# Fitting a nanobody to a TonB family protein

How can a binder cover nonpolar side chains without stranding the charges beside them? This site, on an energy transducer TonB family protein from Cystobacterineae, mixes valines and methionine with acidic and basic residues across helix, strand and loop. All structures and outcomes here are computed, and none is measured.

Target sequence: MWIPTLVLCVLSATAEVPVTPPVPLEAPPPVLPAHVPPPEIPATVLLRVTIDTAGEVSHVEVRQTAGVHFDRAAMAAAVKWRFQPARRGDVPIEVRVDVPVTFVPPVHGHHLETVEASGHGP

Starting nanobody: DVQLVESGGGVVQPGGSLRLSCVASGYTDTLLYMGWYRQAPGKEREKVAHIRFSGRIYYADSAKGRFTISRDESKNTVYLQMNSLRPEDTAAYYCRADDVFGGRDYWGQGTLVTVSS

Numbering runs sequentially along each chain, without an antibody scheme. The binder has three binding loops, CDR1 to CDR3. Each design edits the incumbent, the best design so far.

## 1. Y33G and F53R

If Y33G and F53R are introduced, predicted binding stays about the same. Position 33 in CDR1 makes no steady contact either way. In CDR2, Phe53 only grazes the target, whereas arginine rests on target Val79. Binder Arg56 gains a salt bridge to target Asp52, while binder Asp29 loses its bridge to target Arg72 and some packing disappears. These changes may cancel, and the incumbent stays.

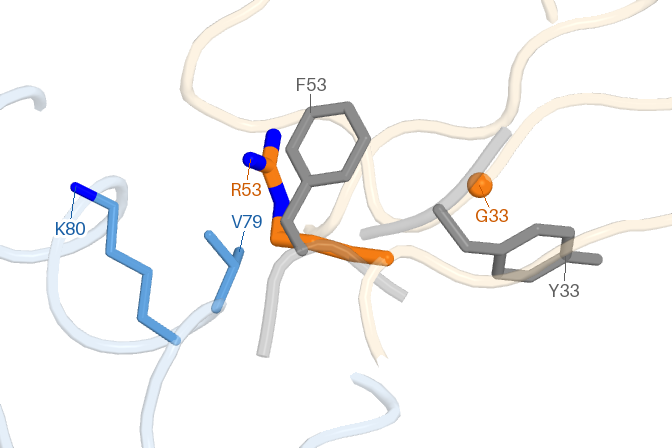
F53R and Y33G with Val79 and Lys80, showing old side chains in gray, new ones in orange and target residues in blue. Each close-up shows one of several predicted models, with close polar atoms joined by dashes; the text goes by what most predictions agree on, which may be fewer bonds.

## 2. L32K

Grafting L32K onto the incumbent loosens its predicted grip. Leu32 in CDR1 lies against target Val57, Ser58 and Val79. Lysine trades that packing for a hydrogen bond to the Ser58 backbone, probably poor compensation for uncovering nonpolar surface.

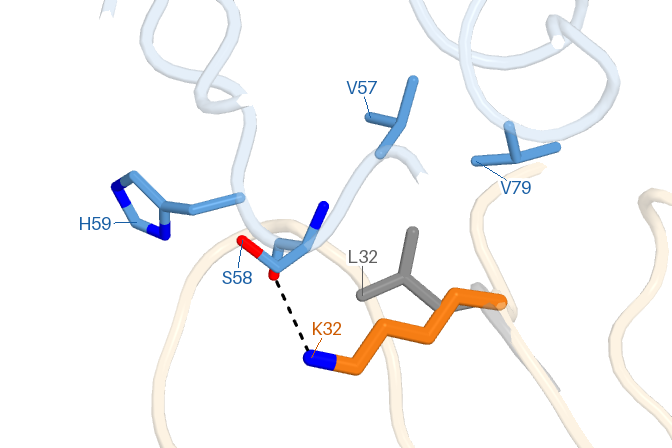
L32K with target Val57, Ser58, His59 and Val79.

## 3. D29Y, L32K and R56L

With D29Y, L32K and R56L, the binder plausibly binds far worse in the model. No reliable pose emerges. Besides repeating the unfavorable lysine, this removes the charges with which CDR1 Asp29 pairs with target Arg72 and CDR2 Arg56 with target Glu56.

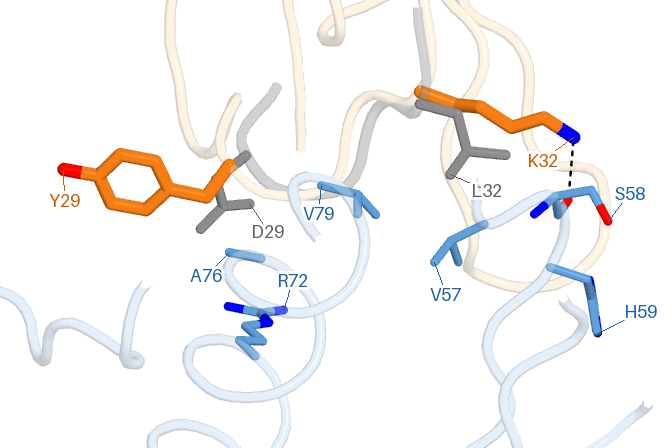
L32K and D29Y with target Val57, Ser58, His59, Arg72, Ala76 and Val79.

## 4. Y27F and S54T

The predicted affinity conferred by Y27F and S54T trails the incumbent's by far, and the placement becomes uncertain. Tyr27 in CDR1 originally leans on target Arg72, while Ser54 in CDR2 hydrogen-bonds to target Glu56 and the Val79 backbone. Threonine's extra methyl may crowd that spot, but the edits cannot be separated.

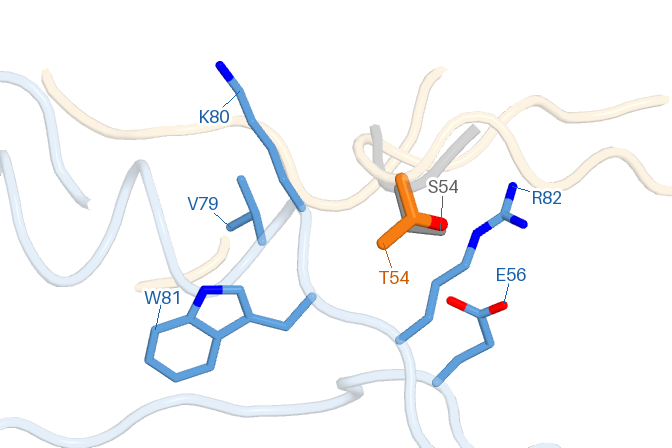
S54T, laid onto the earlier pose, with target Glu56, Val79, Lys80, Trp81 and Arg82.

## 5. S54Q, R56F and F101L

With S54Q, R56F and F101L, the binder likely ranks far below the incumbent. The model cannot place it confidently. The edits enlarge binder Ser54, remove binder Arg56's charge and replace the CDR3 ring lying on target Met75; any could contribute.

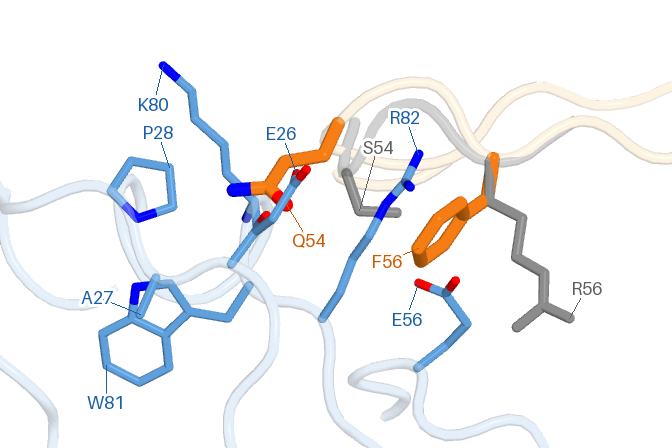
S54Q and R56F, laid onto the earlier pose, with target residues including Glu26, Glu56 and Arg82.

## 6. T30S

When you put T30S into the binder, predicted affinity falls. Thr30 in CDR1 touches Met75 on the target helix, but serine makes no steady contact, suggesting that the methyl group matters. Binder Arg56 also approaches the like-charged target Arg82.

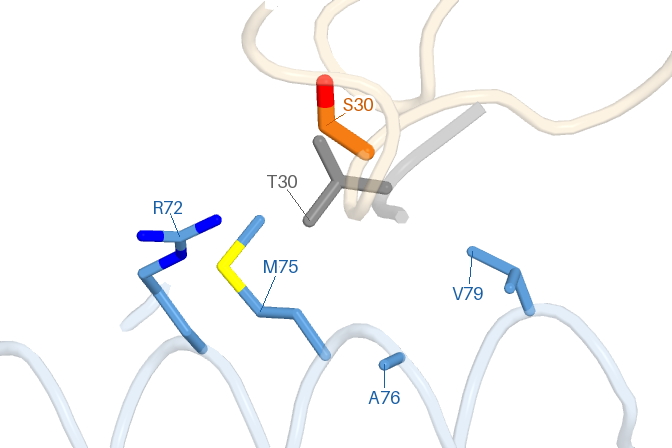
T30S with target Arg72, Met75, Ala76 and Val79.

## 7. T30S, F53R and V100I

If T30S, F53R and V100I are introduced, predicted binding weakens sharply, leaving no dependable pose. Val100 in CDR3 normally sits against target Val60 and Val79 and makes backbone hydrogen bonds to the strand. Isoleucine may fit badly, although T30S already carries a cost.

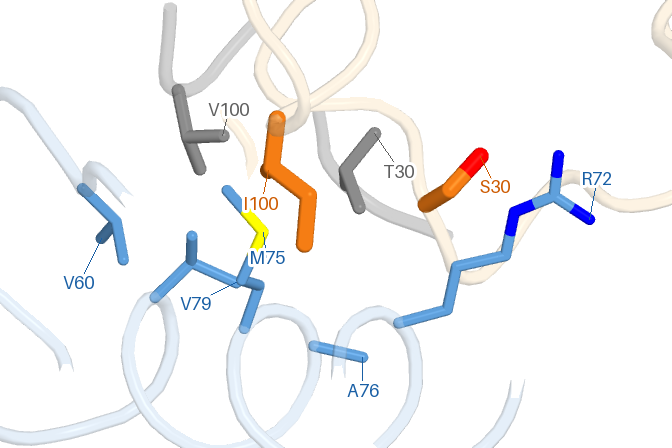
V100I and T30S with target Val60, Arg72, Met75, Ala76 and Val79.

## 8. L32W, R56H and G102H

Grafting on L32W, R56H and G102H greatly loosens the predicted grip. The complex has no convincing geometry. Rings replace the binder's well-packed Leu32, salt-bridging Arg56 and CDR3 Gly102, which skims target His59. Crowding and lost charge are both possible causes.

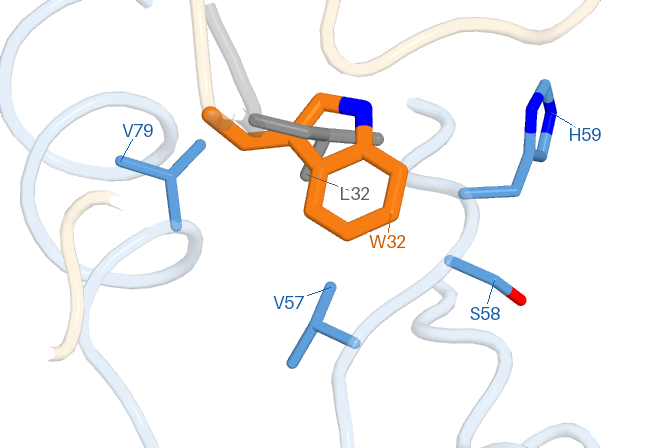
L32W, laid onto the earlier pose, with target Val57, Ser58, His59 and Val79.

## 9. R52K

With R52K, the binder plausibly binds worse in the model, and its position is unresolved. Arg52 in CDR2 forms a salt bridge with target Glu56 and a hydrogen bond to the target Val57 backbone. Lysine keeps the charge but probably cannot reproduce the reach and hydrogen-bonding geometry of the guanidinium group.

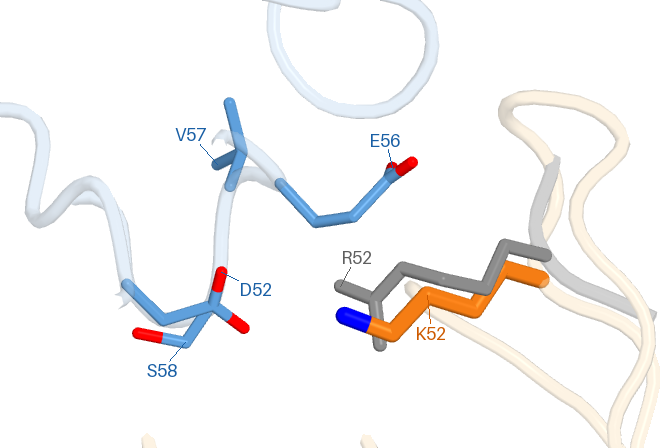
R52K with target Asp52, Glu56, Val57 and Ser58.

## 10. L32W

The predicted affinity conferred by L32W falls far short of the incumbent's. No trustworthy pose remains. Tryptophan is nonpolar but probably too bulky for leucine's place between target Val57 and Val79. Together with L32K, this suggests that both size and polarity matter.

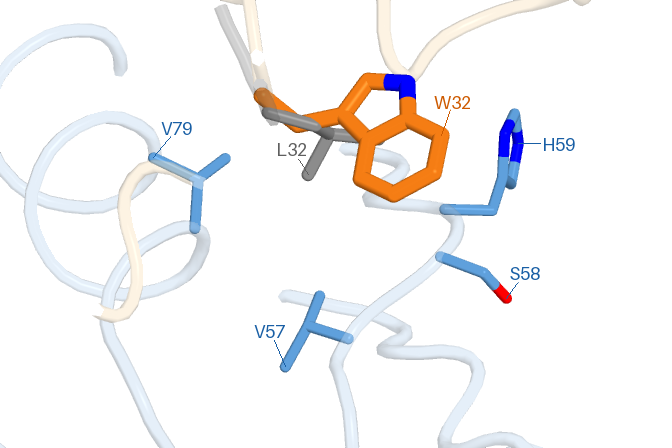
L32W with target Val57, Ser58, His59 and Val79.

## 11. Y27V and F53Y

With Y27V and F53Y, the binder likely ranks far below the incumbent. It finds no clear placement. The edits remove the ring beside target Arg72 and add a hydroxyl near target Val79 and Lys80. The modest original contacts do not explain so large a loss.

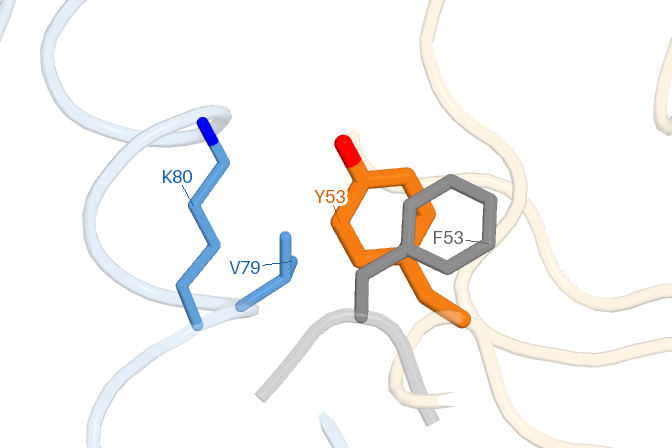
F53Y with target Val79 and Lys80.

## 12. S54G and F101Y

When you put S54G and F101Y into the binder, predicted affinity rises. Gly54 gives up serine's contacts and makes a backbone hydrogen bond to target Arg82. Tyr101 loses a backbone bond to target His59 but covers target Arg72 as well as Met75. Binder Thr30 now reaches target Ala76, and binder Val100 reaches Met75 while losing its backbone bond to target Val60.

Broader packing on the helix may outweigh the lost hydrogen bonds, though neither edit is tested alone. Both carry forward in the new incumbent.

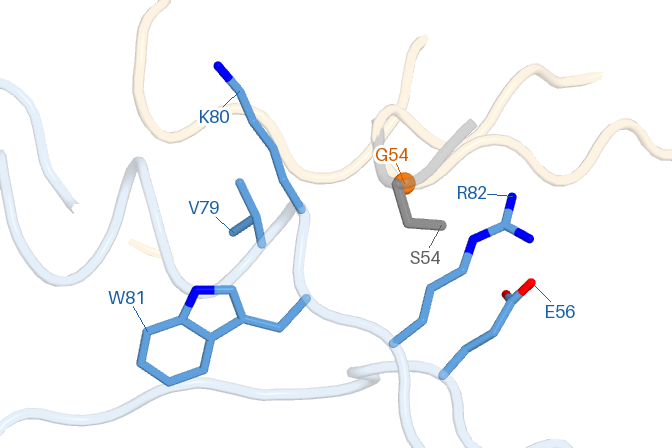
S54G with target Glu56, Val79, Lys80, Trp81 and Arg82.

## 13. F53H

If F53H is introduced, predicted binding weakens greatly. Histidine settles on target Val79, which phenylalanine only brushes, and binder Tyr101 reaches target Val68. Binder Gly54 loses its bond to target Arg82, but these small shifts do not account for the drop.

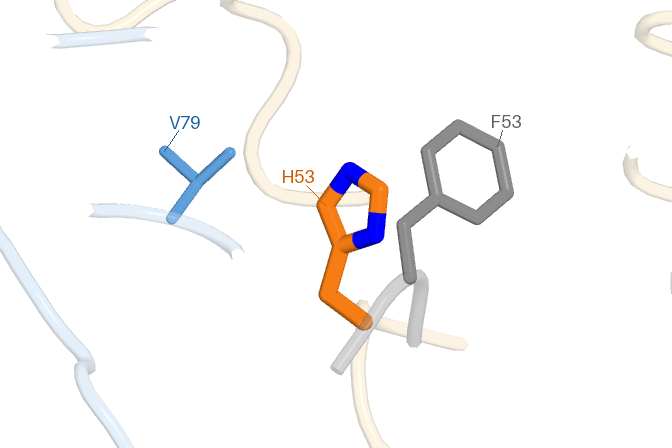
F53H with target Val79.

## 14. V100I

Grafting V100I onto the incumbent severely loosens its predicted grip. Binder Val100 nestles among target Val60, Met75 and Val79, whereas isoleucine yields no credible pose. The space seems too tight for an extra carbon, consistent with design 7.

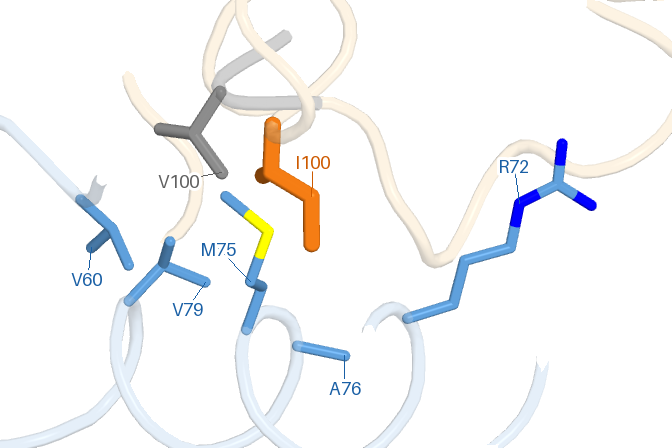
V100I with target Val60, Arg72, Met75, Ala76 and Val79.

## 15. F53H, D98R and G103N

With F53H, D98R and G103N, the binder plausibly binds far better in the model. His53 lies against target Val79 and Lys80. In CDR3, neither Asp98 nor Gly103 has a steady contact, but Asn103 rests against target His59 and Arg98 just reaches it. All three edits enter the incumbent.

Since F53H alone fares badly, the reversal depends on one or both CDR3 edits, perhaps through added support at the target strand. Binder Gly54 again loses its bond to target Arg82, so that bond appears dispensable.

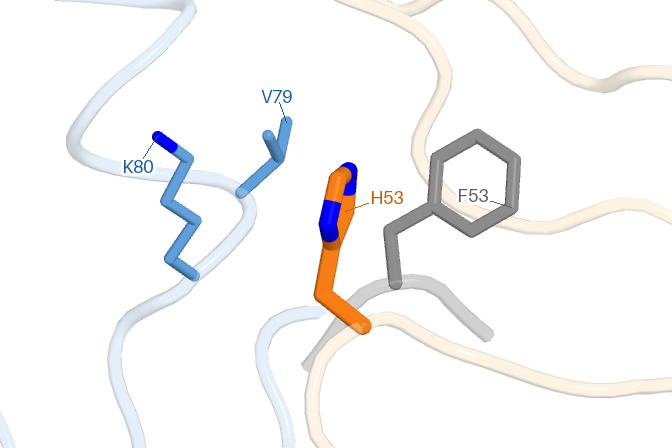
F53H with target Val79 and Lys80.

## 16. Y27R

The predicted affinity conferred by Y27R roughly equals the incumbent's. Binder Tyr27 now hardly meets target Arg72; arginine adds packing and a backbone hydrogen bond there, and binder Thr30 also gains contact. Repulsion between the arginines may offset those gains. The edit is not kept.

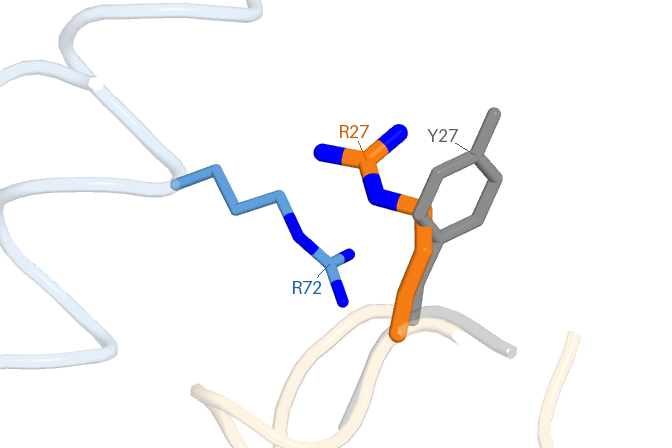
Y27R with target Arg72.

## 17. D29K and L32R

With D29K and L32R, the binder likely ranks far below the incumbent. Its pose is undetermined. Lysine reverses the charge facing target Arg72, and arginine brings charge to the patch at target Val57 and Val79. Either could be damaging.

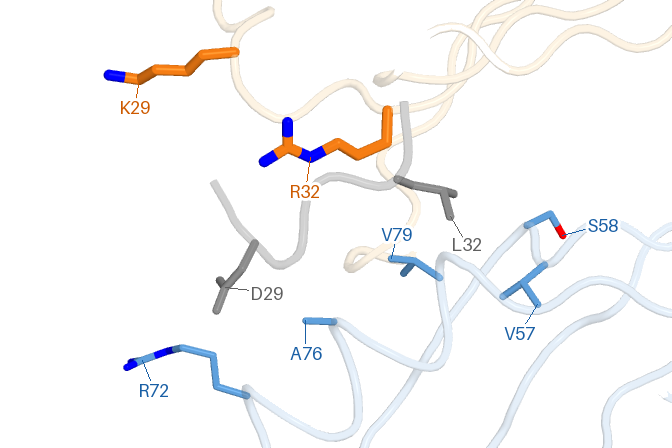
L32R and D29K with target Val57, Ser58, Arg72, Ala76 and Val79.

## 18. I57T

When you put I57T into the binder, predicted affinity rises. Neither side chain at this CDR2 position touches the target steadily, so contacts do not explain the gain. The edit is kept.

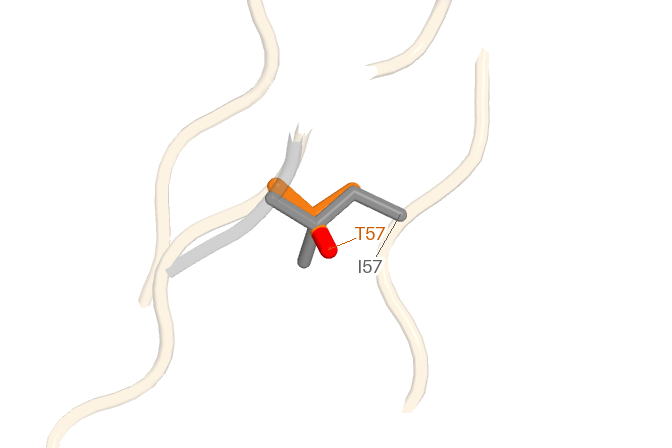
I57T, with no target residue close enough to draw.

## What this target wants

Design 18 is the best overall, carrying F53H, S54G, I57T, D98R, F101Y and G103N. It has a confidently modelled interface and is predicted to bind far better than the start.

Final sequence: DVQLVESGGGVVQPGGSLRLSCVASGYTDTLLYMGWYRQAPGKEREKVAHIRHGGRTYYADSAKGRFTISRDESKNTVYLQMNSLRPEDTAAYYCRARDVYGNRDYWGQGTLVTVSS

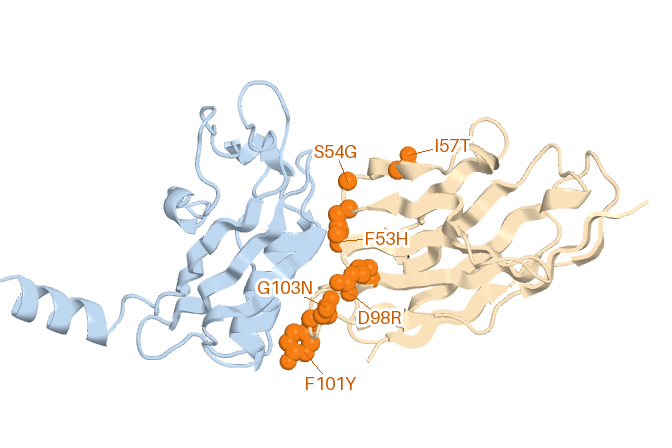
The final complex, with the target pale blue, the binder pale orange and changed side chains as orange spheres.

The predictions favor closely fitted nonpolar groups: binder Leu32 against target Val57 and Val79, binder Val100 among target Val60, Met75 and Val79, and binder Thr30 against the helix. Around them, they favor an acid at binder position 29 for target Arg72, and arginines at binder positions 52 and 56 for target Glu56, the latter also reaching target Glu26. The support for Asp29 and Arg56 comes only from contacts and combined edits.

Other preferences come in groups. Binder Tyr101, covering target Arg72 and Met75, is favored together with Gly54. Binder His53 is favored only in the company of Arg98 and Asn103, near target His59. Binder Thr57 helps for reasons the contacts do not reveal.

The predictions argue against charge or a bulky ring at binder position 32, and against even the conservative edits T30S, R52K and V100I. At these positions, a chemically similar side chain appears to be no substitute for the right shape.